# Mutating an antibody Fv against a plant WD40 repeat-like protein

The target is a Transducin/WD40 repeat-like superfamily protein from Mesangiospermae, possibly a single domain of it.

Target sequence: MTDSSMVIDFGELPFDVDFHPTSPLVAAGIITGDLLLCPYATDSQPQRVLEVHAHDESCRTLRFINDGHAIVTGSPDCSILSTDVETRSAIARLENAHG

Starting Fv, numbered sequentially along each chain: VH: QVQLQQSGADLVRPGASVKLSCTASGFYFNNDRIHWVKQRPEQGLEWIGRIENFDSGTKYAPKFQDKATLTADTSSNTAYLQLSSLTSEDTAVYYCGRIHLSGSWGQGTTLTVSS VL: DIVMTQSQKLMSTSVGDRVSITCKASQIIDRMIAWYQQKPGQSPKPLIYLVSKRYTGVPDRFTGSGSGTDFTLTINNVQSDDLADYFCLQHKKKPLTFGAGTKLELK

Folding the sequences together gives this model.
């Protein structure tokens, strides 16, 4: 079996990662509240395509939704942010998300 | 290159209002937040609040809740700090800044409230 | 509000010395601390974030350490250009709060 794994360095240890369902993209949430989107390849270092300062506190959870058209992030700041993957722009924030 | 360019020094009368500006370049303004900080020699640095640029969502320190109003204009990549009912206690240098991995601060705006 | 205490207001040092500036938080702030340098007439310059990570362009003689509530900025081999005010900032909880600052001056 060949080694098909790769190491993606986000500059900080992520709390959560998720892979885009169809594109070679990975998302990571880090302690600074940032959402990082990185393309990847089998034999190169990924380069960030997007940094979103999604939360005032750590970005603890994230998930691609709608077949990878958006990312939803969650934080101890009690908010949820949705970000459009194609436009790479924040769409909406839900405050006081206690669920 | 990231820059936060602040408006020039201002001299205002007590009781007036003033609107300070902070124009950003070199980063995607809509996905970020602009923080505002007041500095006086005897009081040090005080956080006023921050604004989330894409939806103008604000958070304020309690002592500035009735003094400051933060707004942002994403079409001009500019954040604003409005200070109302000015007194001599509002004489200070005001900074805008970013607080995250690539943080940066503007050069500051000196506000003088002349009695 | 989280109070950030810098117990030393003024520290005298000599070029080549090692100086440690402390900052204590009134509650646990995890790693949500930053350090700033400010020279007269200038805006604060970012030095350290996440306890120990240097911003781009910051010399490696500046190091940060600590955990929980107790944090330290260490300047190794002090240079004359390092004579400035130094502030800590917590950004764990709003309102964000700064230490009162530590002025570093030459003996």
């Amino acid at each position: 079996m060949t080694d098909s794994s790769m190491v993606i360095d986000f500059g900080e240890l992520p709390f959560d990662v998720d892979f885009h369902p169809t594109s070679p993209l990975v998302a990571a949430g880090i302690i600074t509240g940032d959402l990082l989107l990185c393309p990847y390849a089998t034999d190169s270092q990924p380069q960030r395509v997007l940094e979103v300062h999604a939360h005032d506190e750590s970005c603890r959870t994230l998930r691609f939704i709608n077949d990878g058209h958006a990312i939803v992030t969650g934080s101890p700041d009690c908010s949820i942010l949705s970000t459009d993957v194609e436009t790479r722009s924040a769409i909406a924030r839900l405050e006081n998300a206690h669920g | 290159q990231v820059q936060l360019q602040q408006s020039g020094a201002d001299l205002v009368r007590p009781g007036a209002s003033v609107k300070l500006s902070c124009t950003a370049s070199g980063f995607y303004f809509n996905n970020d937040r602009i923080h505002w900080v007041k500095q006086r020699p005897e009081q040090g640095l005080e956080w006023i609040g921050r604004i989330e640029n894409f939806d103008s969502g604000t958070k304020y320190a309690p002592k500035f809740q009735d003094k400051a109003t933060l707004t942002a204009d994403t079409s001009s990549n500019t954040a604003y700090l409005q200070l109302s009912s000015l007194t001599s206690e509002d004489t200070a240098v005001y900074y805008c800044g970013r607080i995250h991995l690539s943080g940066s601060w503007g050069q500051g705006t000196t506000l003088t409230v002349s009695s | 509000d989280i109070v950030m205490t810098q117990s030393q207001k003024l520290m005298s040092t000599s070029v080549g010395d090692r100086v440690s500036i402390t900052c204590k938080a009134s509650q646990i702030i995890d790693r949500m601390i930053a350090w700033y340098q400010q020279k007269p007439g200038q805006s604060p310059k970012p030095l350290i974030y996440l306890v120990s990570k240097r911003y781009t362009g910051v010399p490696d003689r500046f190091t940060g350490s600590g955990s929980g509530t107790d944090f330290t900025l260490t300047i190794n081999n002090v240079q004359s250009d390092d004579l400035a005010d130094y502030f800590c900032l917590q950004h764990k909880k709003k309102p964000l709060t700064f230490g009162a600052g530590t002025k570093l001056e030459l003996k």

All structures and binding effects described here are computed predictions, not experimental measurements.

## Design 1

Heavy-chain Y28→I / light-chain K94→Y ranks higher than the starting design and becomes the incumbent. In CDR-H1, isoleucine packs against target R88, which the tyrosine only grazed. In CDR-L3, Y94 replaces a salt bridge to target D56 with a hydrogen bond and packing. Closer fit may outweigh the lost charge pair and the loosening of heavy-chain R33 from target A54 and H55, but neither mutation can be credited alone.

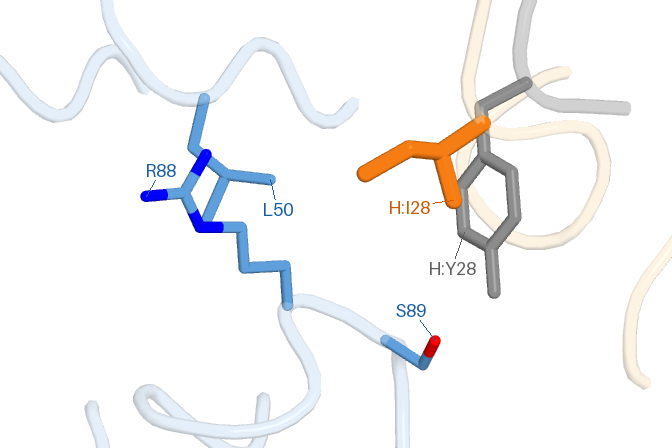
Heavy-chain Y28→I near target L50, R88 and S89, with the old side chain gray, the new one orange and target residues blue. These views use one predicted model apiece and draw its polar contacts as dashes; some don't hold up in repeat predictions, and the text doesn't count them.

## Design 2

Heavy-chain R33→Y is predicted to bind far worse than the incumbent. This CDR-H1 arginine hydrogen-bonds to and packs against target H53 and forms a salt bridge with D56. The variant cannot be placed reliably on the target. Losing the long, positive side chain probably costs more than is gained by removing a like charge near target R93.

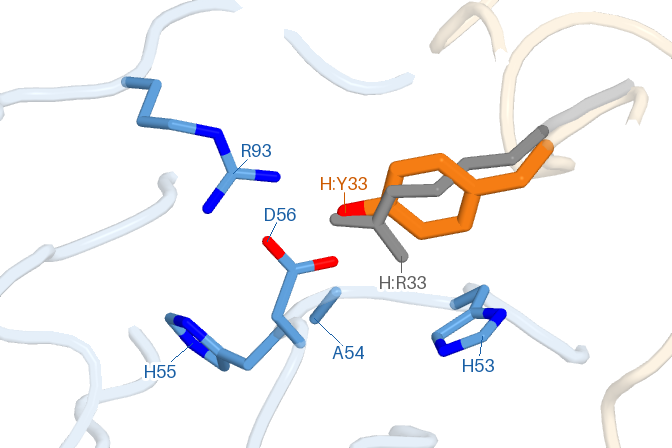
Heavy-chain R33→Y, overlaid on the earlier pose, near target H53, D56 and R93.

## Design 3

Heavy-chain N31→S / F54→Y comes out far behind in the prediction, with no dependable binding arrangement. In the incumbent, N31 of CDR-H1 touches target V52 and hydrogen-bonds to the backbone of H53, R88 and A90. F54 of CDR-H2 rests on target L81, A90 and A92. Serine has less reach, and tyrosine brings a hydroxyl to a nonpolar patch, so either could be responsible.

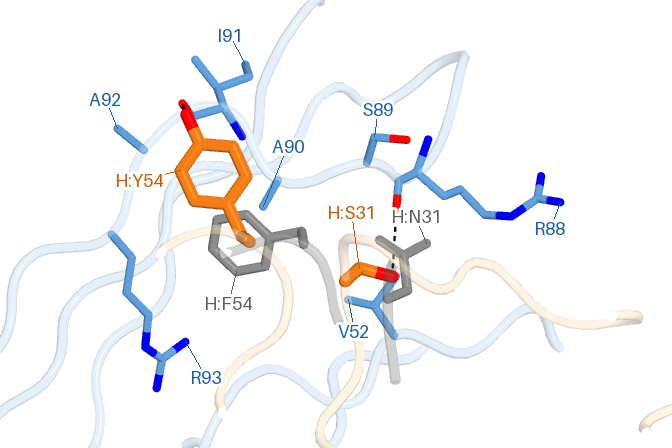
Heavy-chain N31→S / F54→Y near target V52, R88, A90 and A92.

## Design 4

Heavy-chain N31→S / K59→I is inferior by the score. Serine keeps the hydrogen bond to the target R88 backbone but gives up V52, H53 and A90. CDR-H2 position 59 only skims target D56 with either side chain. New contacts from heavy-chain N30, R33 and E52 do not compensate. The shorter residue at 31 is a plausible cause, though it is not isolated.

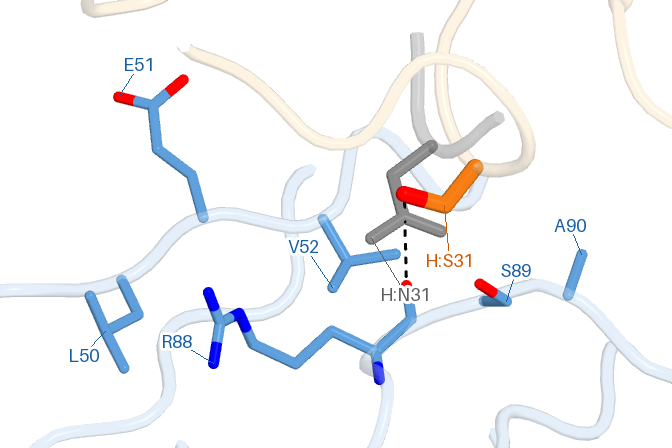
Heavy-chain N31→S near target V52, R88 and A90.

## Design 5

Heavy-chain K59→Y / light-chain L50→Y ranks far lower, and its position on the target is uncertain. K59 had little contact, whereas L50 in CDR-L2 packed against target loop residues E12 and T32. A bulky ring may not fit where the leucine sat, although the heavy-chain mutation could also contribute.

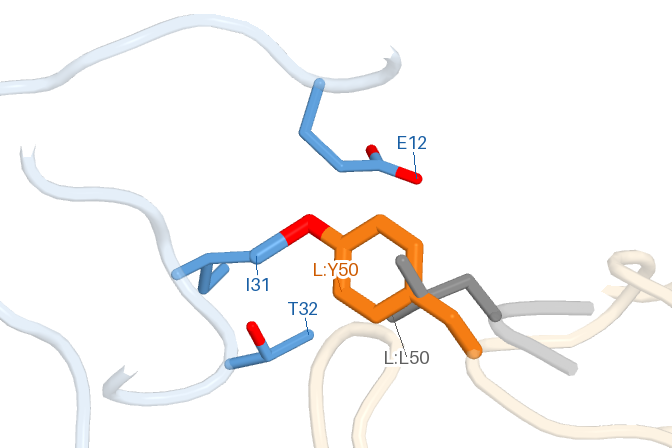
Light-chain L50→Y near target E12, I31 and T32.

## Design 6

Heavy-chain R33→Q / S102→E is predicted to bind much worse and yields no trustworthy pose. Glutamine can donate hydrogen bonds but cannot replace the arginine's salt bridge to target D56. In CDR-H3, a serine that hydrogen-bonded to target E51 becomes an acid, which could repel that same residue. Both mutations may hurt.

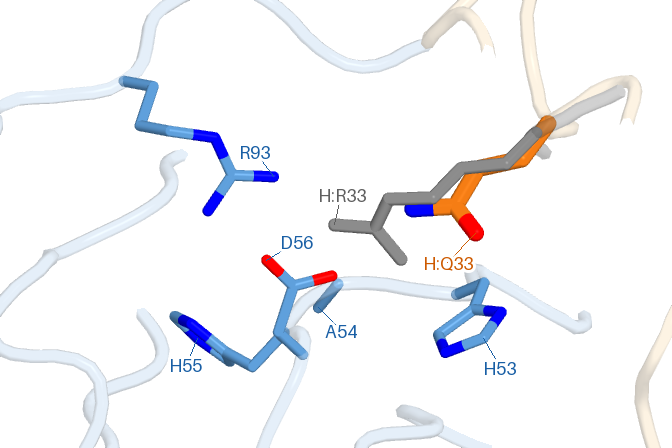
Heavy-chain R33→Q, overlaid on the earlier pose, near target H53, H55 and D56.

## Design 7

Heavy-chain R33→F / F54→Y falls far behind in the prediction, again without a reliable pose. Phenylalanine offers neither the charge nor the side-chain hydrogen bonding that R33 directed at target D56 and H53. The tyrosine also adds polarity by target L81, A90 and A92, but design 2 shows that an aromatic at 33 can bring a large loss by itself.

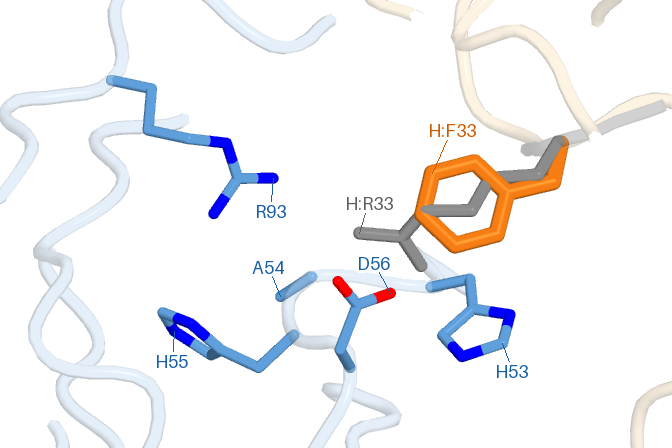
Heavy-chain R33→F, overlaid on the earlier pose, near target H53, D56 and R93.

## Design 8

Heavy-chain N53→P / H100→K is superior by the score, and both mutations are carried forward. In CDR-H3, H100 packed against target H53; the longer lysine instead packs on T32 and hydrogen-bonds to the backbone of T32 and D56. Its amino group is well suited to backbone carbonyls.

Position 53 has no lasting target contact as either residue, though proline might stiffen CDR-H2. CDR-H1 contacts also shift: D32 meets target H53 and R33 regains A54 and H55, while N31 loses its links to V52, H53 and A90.

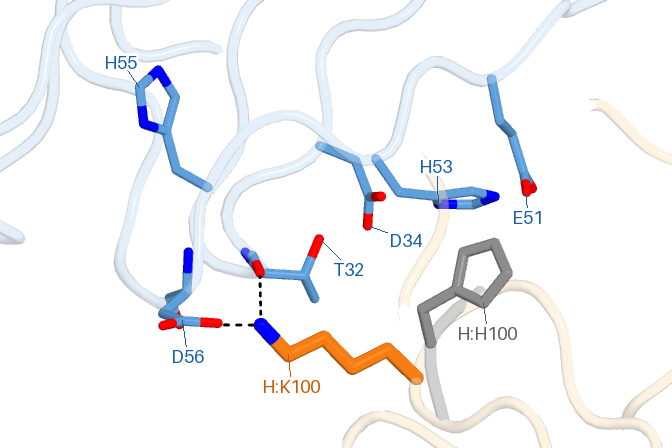
Heavy-chain H100→K near target T32, H53 and D56.

## Design 9

Heavy-chain D32→Y ranks lower than the new incumbent. The CDR-H1 tyrosine keeps the aspartate's contact with target H53 and adds packing and a backbone hydrogen bond at E51, while heavy-chain N31 recovers its earlier contacts. However, heavy-chain R33 and K100 lose hydrogen bonds to target A54 and D56, respectively, and L101 leaves E51. The ring seems to gain contacts at its neighbours' expense.

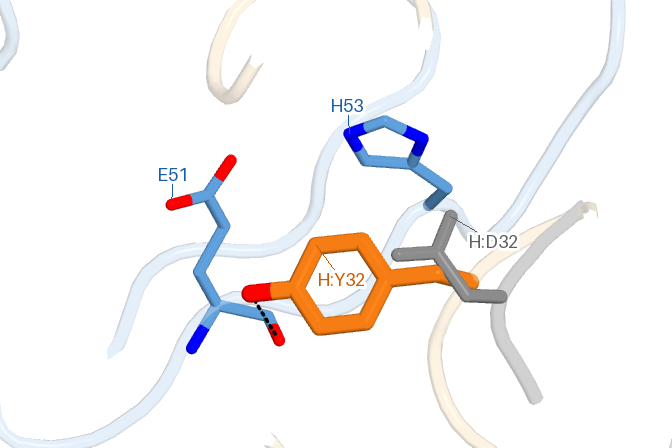
Heavy-chain D32→Y near target E51 and H53.

## Design 10

Heavy-chain D32→Y / E52→F is predicted to bind worse. Y32 again lies against target E51 and H53, while CDR-H2 position 52 trades a salt bridge with target R93 for packing against it. Heavy-chain R33 again loses target A54, and S102 loses E51. Since D32→Y is unfavorable alone, this result says little about the phenylalanine.

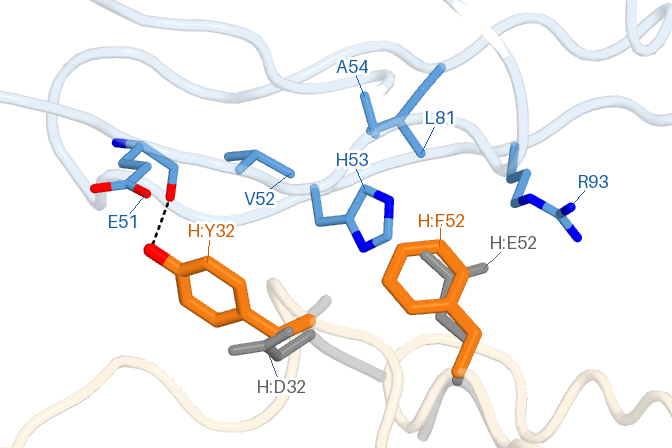
Heavy-chain D32→Y / E52→F near target E51, H53 and R93.

## Design 11

Heavy-chain N31→V / S102→D is markedly inferior by the score. Valine packs on target V52 and A90 but lacks the amide that bonded to the R88 backbone. Aspartate loses the serine's hydrogen bonds to target E51 and H53 and hardly meets E51, perhaps because the acids repel. A new bond from heavy-chain R98 to target H53 does not offset these losses.

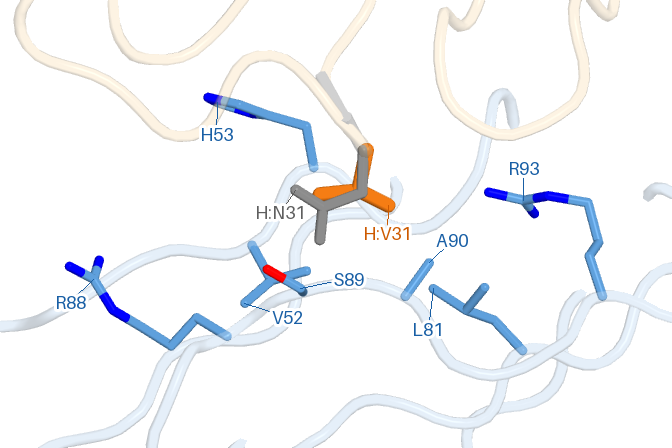
Heavy-chain N31→V near target V52, R88 and A90.

## Design 12

Heavy-chain F54→N comes out far behind in the prediction. The phenylalanine covered target L81 and strand residues A90, A92 and R93, whereas asparagine only brushes A90. This single mutation suggests that the largely nonpolar patch needs a broad hydrophobic side chain.

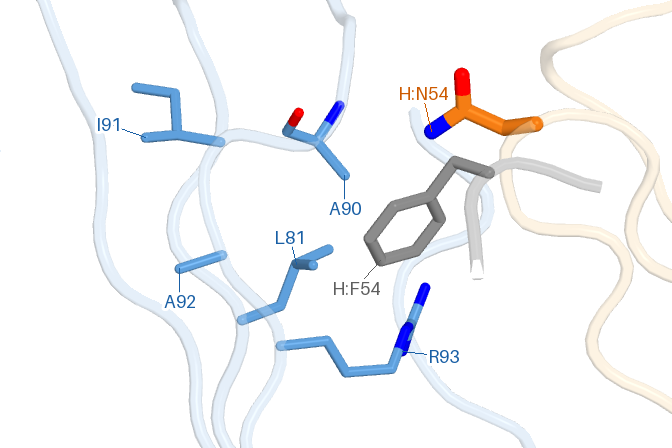
Heavy-chain F54→N near target L81, A90, A92 and R93.

## Design 13

Heavy-chain I28→N / E52→F is predicted to bind better and becomes the incumbent. N28 exchanges packing on target R88 for a hydrogen bond to S89. F52, now without Y32, again packs against target R93, and an aromatic face is a good partner for arginine.

Heavy-chain F54 shifts from target L81 to I91 and N31 regains its bond to the A90 backbone, although S102 loses E51 and R50 nears the like-charged R93. Better fit along this target strand may explain the gain, which belongs to the pair.

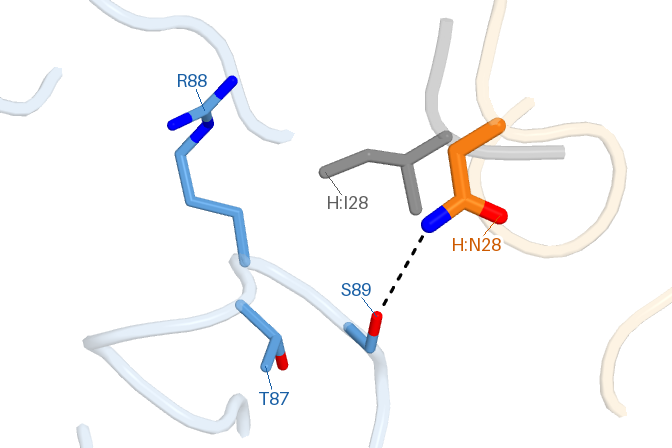
Heavy-chain I28→N near target T87, R88 and S89.

## Design 14

Heavy-chain S102→L / light-chain R31→H ranks lower. Leucine cannot make the serine's hydrogen bond to target H53 and finds no stable contact. In CDR-L1, the shorter, mostly neutral histidine gives up the salt bridge to target E12. Packing on target T32 and D34 also thins. Either lost polar interaction could account for the drop.

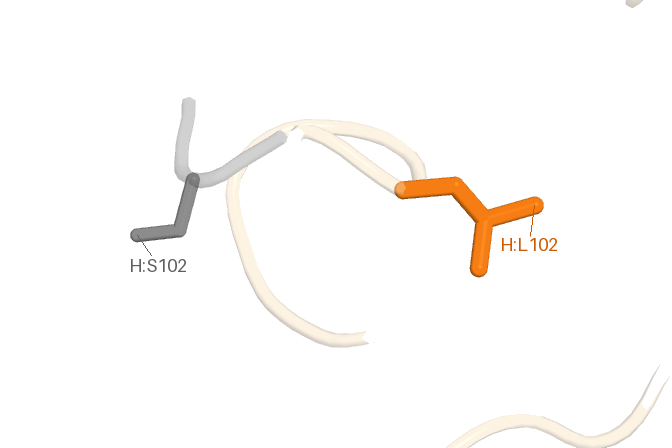
Heavy-chain S102→L, with the old binder overlaid on the new pose and no target residue close enough to draw.

## Design 15

Heavy-chain R33→Q / F54→E is far inferior by the score and cannot be positioned with confidence. The incumbent's R33 engages target H53 through D56, and its F54 covers A90 through R93. The mutations remove the positive charge from the first site and put an acid on the mostly nonpolar second, so both probably contribute.

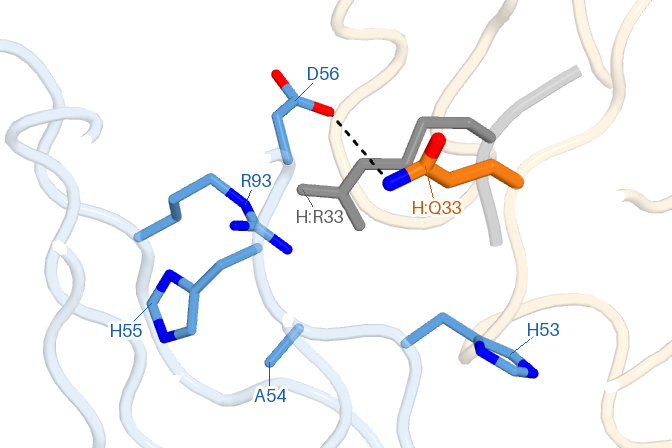
Heavy-chain R33→Q near target H53, A54, H55 and D56.

## Design 16

Heavy-chain N30→T / I99→G ranks about level with the incumbent, which is retained. Neither position, in CDR-H1 and CDR-H3 respectively, holds a steady target contact before or after. Heavy-chain L101 loses target D34 and E51, and S102 loses H53, with no evident cost, so not every modelled contact is decisive.

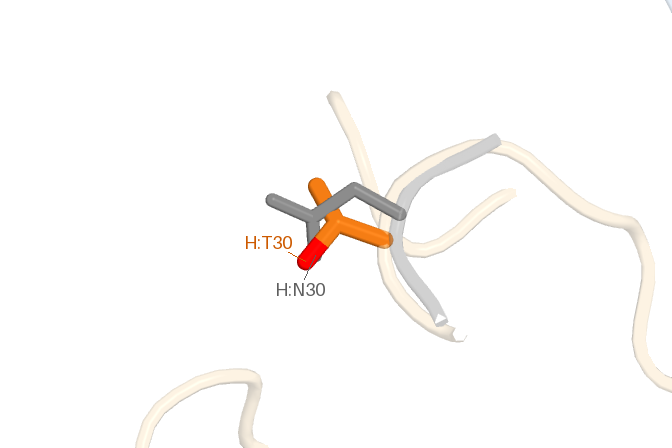
Heavy-chain N30→T, with no target residue close enough to draw.

## Design 17

Light-chain H91→E comes out ahead in the prediction and is carried forward. This CDR-L3 position makes no persistent target contact as either histidine or glutamate, though heavy-chain S102 regains its hydrogen bond to target E51. An indirect effect on CDR-H3 is possible, but the contacts do not establish the cause.

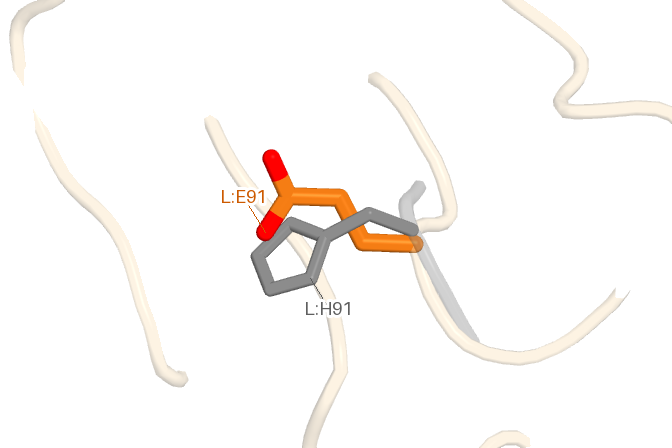
Light-chain H91→E, with no target residue close enough to draw.

## Design 18

Heavy-chain L101→F / light-chain K53→Y is predicted to bind worse. The CDR-H3 leucine fitted among target I30, T32, D34 and E51, while phenylalanine touches only T32. In CDR-L2, tyrosine keeps the lysine's contacts with target G11 and E12, but a hydrogen bond replaces the E12 salt bridge. Heavy-chain K100 also loses target T32, and S102 loses E51. Poor ring fit, lost charge or both may be responsible.

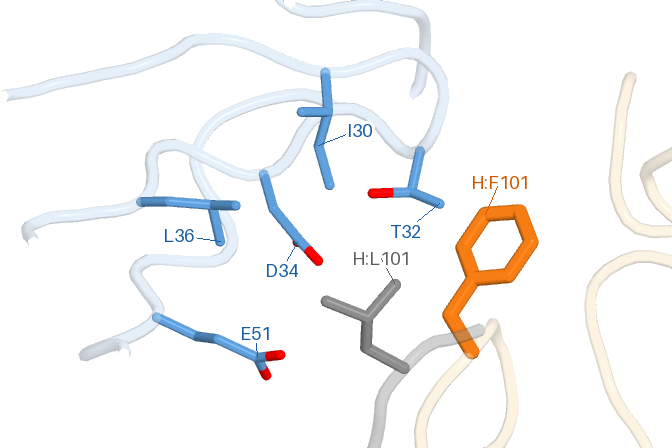
Heavy-chain L101→F near target I30, T32, D34 and E51.

## What this target asks of a binder

Design 17 is the best overall and ranks far higher than the start, with a confidently predicted interface. It carries heavy-chain Y28→N / E52→F / N53→P / H100→K and light-chain H91→E / K94→Y.

Its sequence: VH: QVQLQQSGADLVRPGASVKLSCTASGFNFNNDRIHWVKQRPEQGLEWIGRIFPFDSGTKYAPKFQDKATLTADTSSNTAYLQLSSLTSEDTAVYYCGRIKLSGSWGQGTTLTVSS VL: DIVMTQSQKLMSTSVGDRVSITCKASQIIDRMIAWYQQKPGQSPKPLIYLVSKRYTGVPDRFTGSGSGTDFTLTINNVQSDDLADYFCLQEKKYPLTFGAGTKLELK

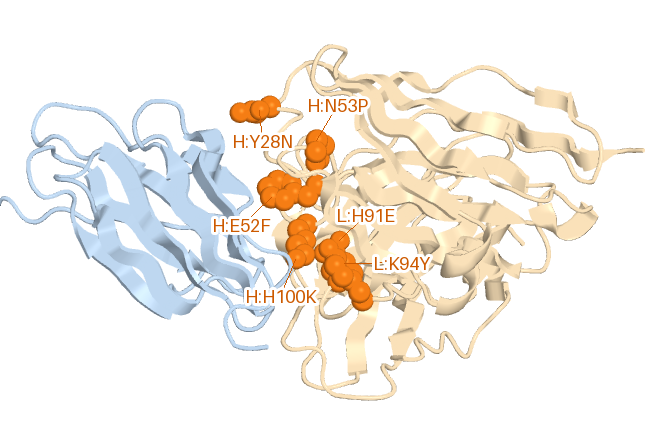
The final complex, with the target pale blue, the binder pale orange and side chains that differ from the start shown as orange spheres.

The predictions most clearly favor a long, positive arginine at heavy-chain 33, facing target H53 through D56, and a hydrophobic phenylalanine at heavy-chain 54, covering A90 through R93. Heavy-chain R50 and light-chain Y94 also engage target D56, while heavy-chain F52 and D55 meet R93 and K59 pairs with E95.

With evidence mostly from paired mutations, they also favor heavy-chain K100 for target backbone bonds, L101 for packing around target I30 and T32, and small polar N31 and S102 for hydrogen bonding. On the light chain, they favor positive R31 and K53 beside target E12, compact L50 against E12 and T32, and E91 for an apparently indirect benefit.

The predictions argue against neutral replacements at heavy-chain 33, polar ones at 54 and tyrosine at 32. More tentatively, they disfavor acids at heavy-chain 102, near target E51, and aromatic rings in place of the leucines at heavy-chain 101 and light-chain 50.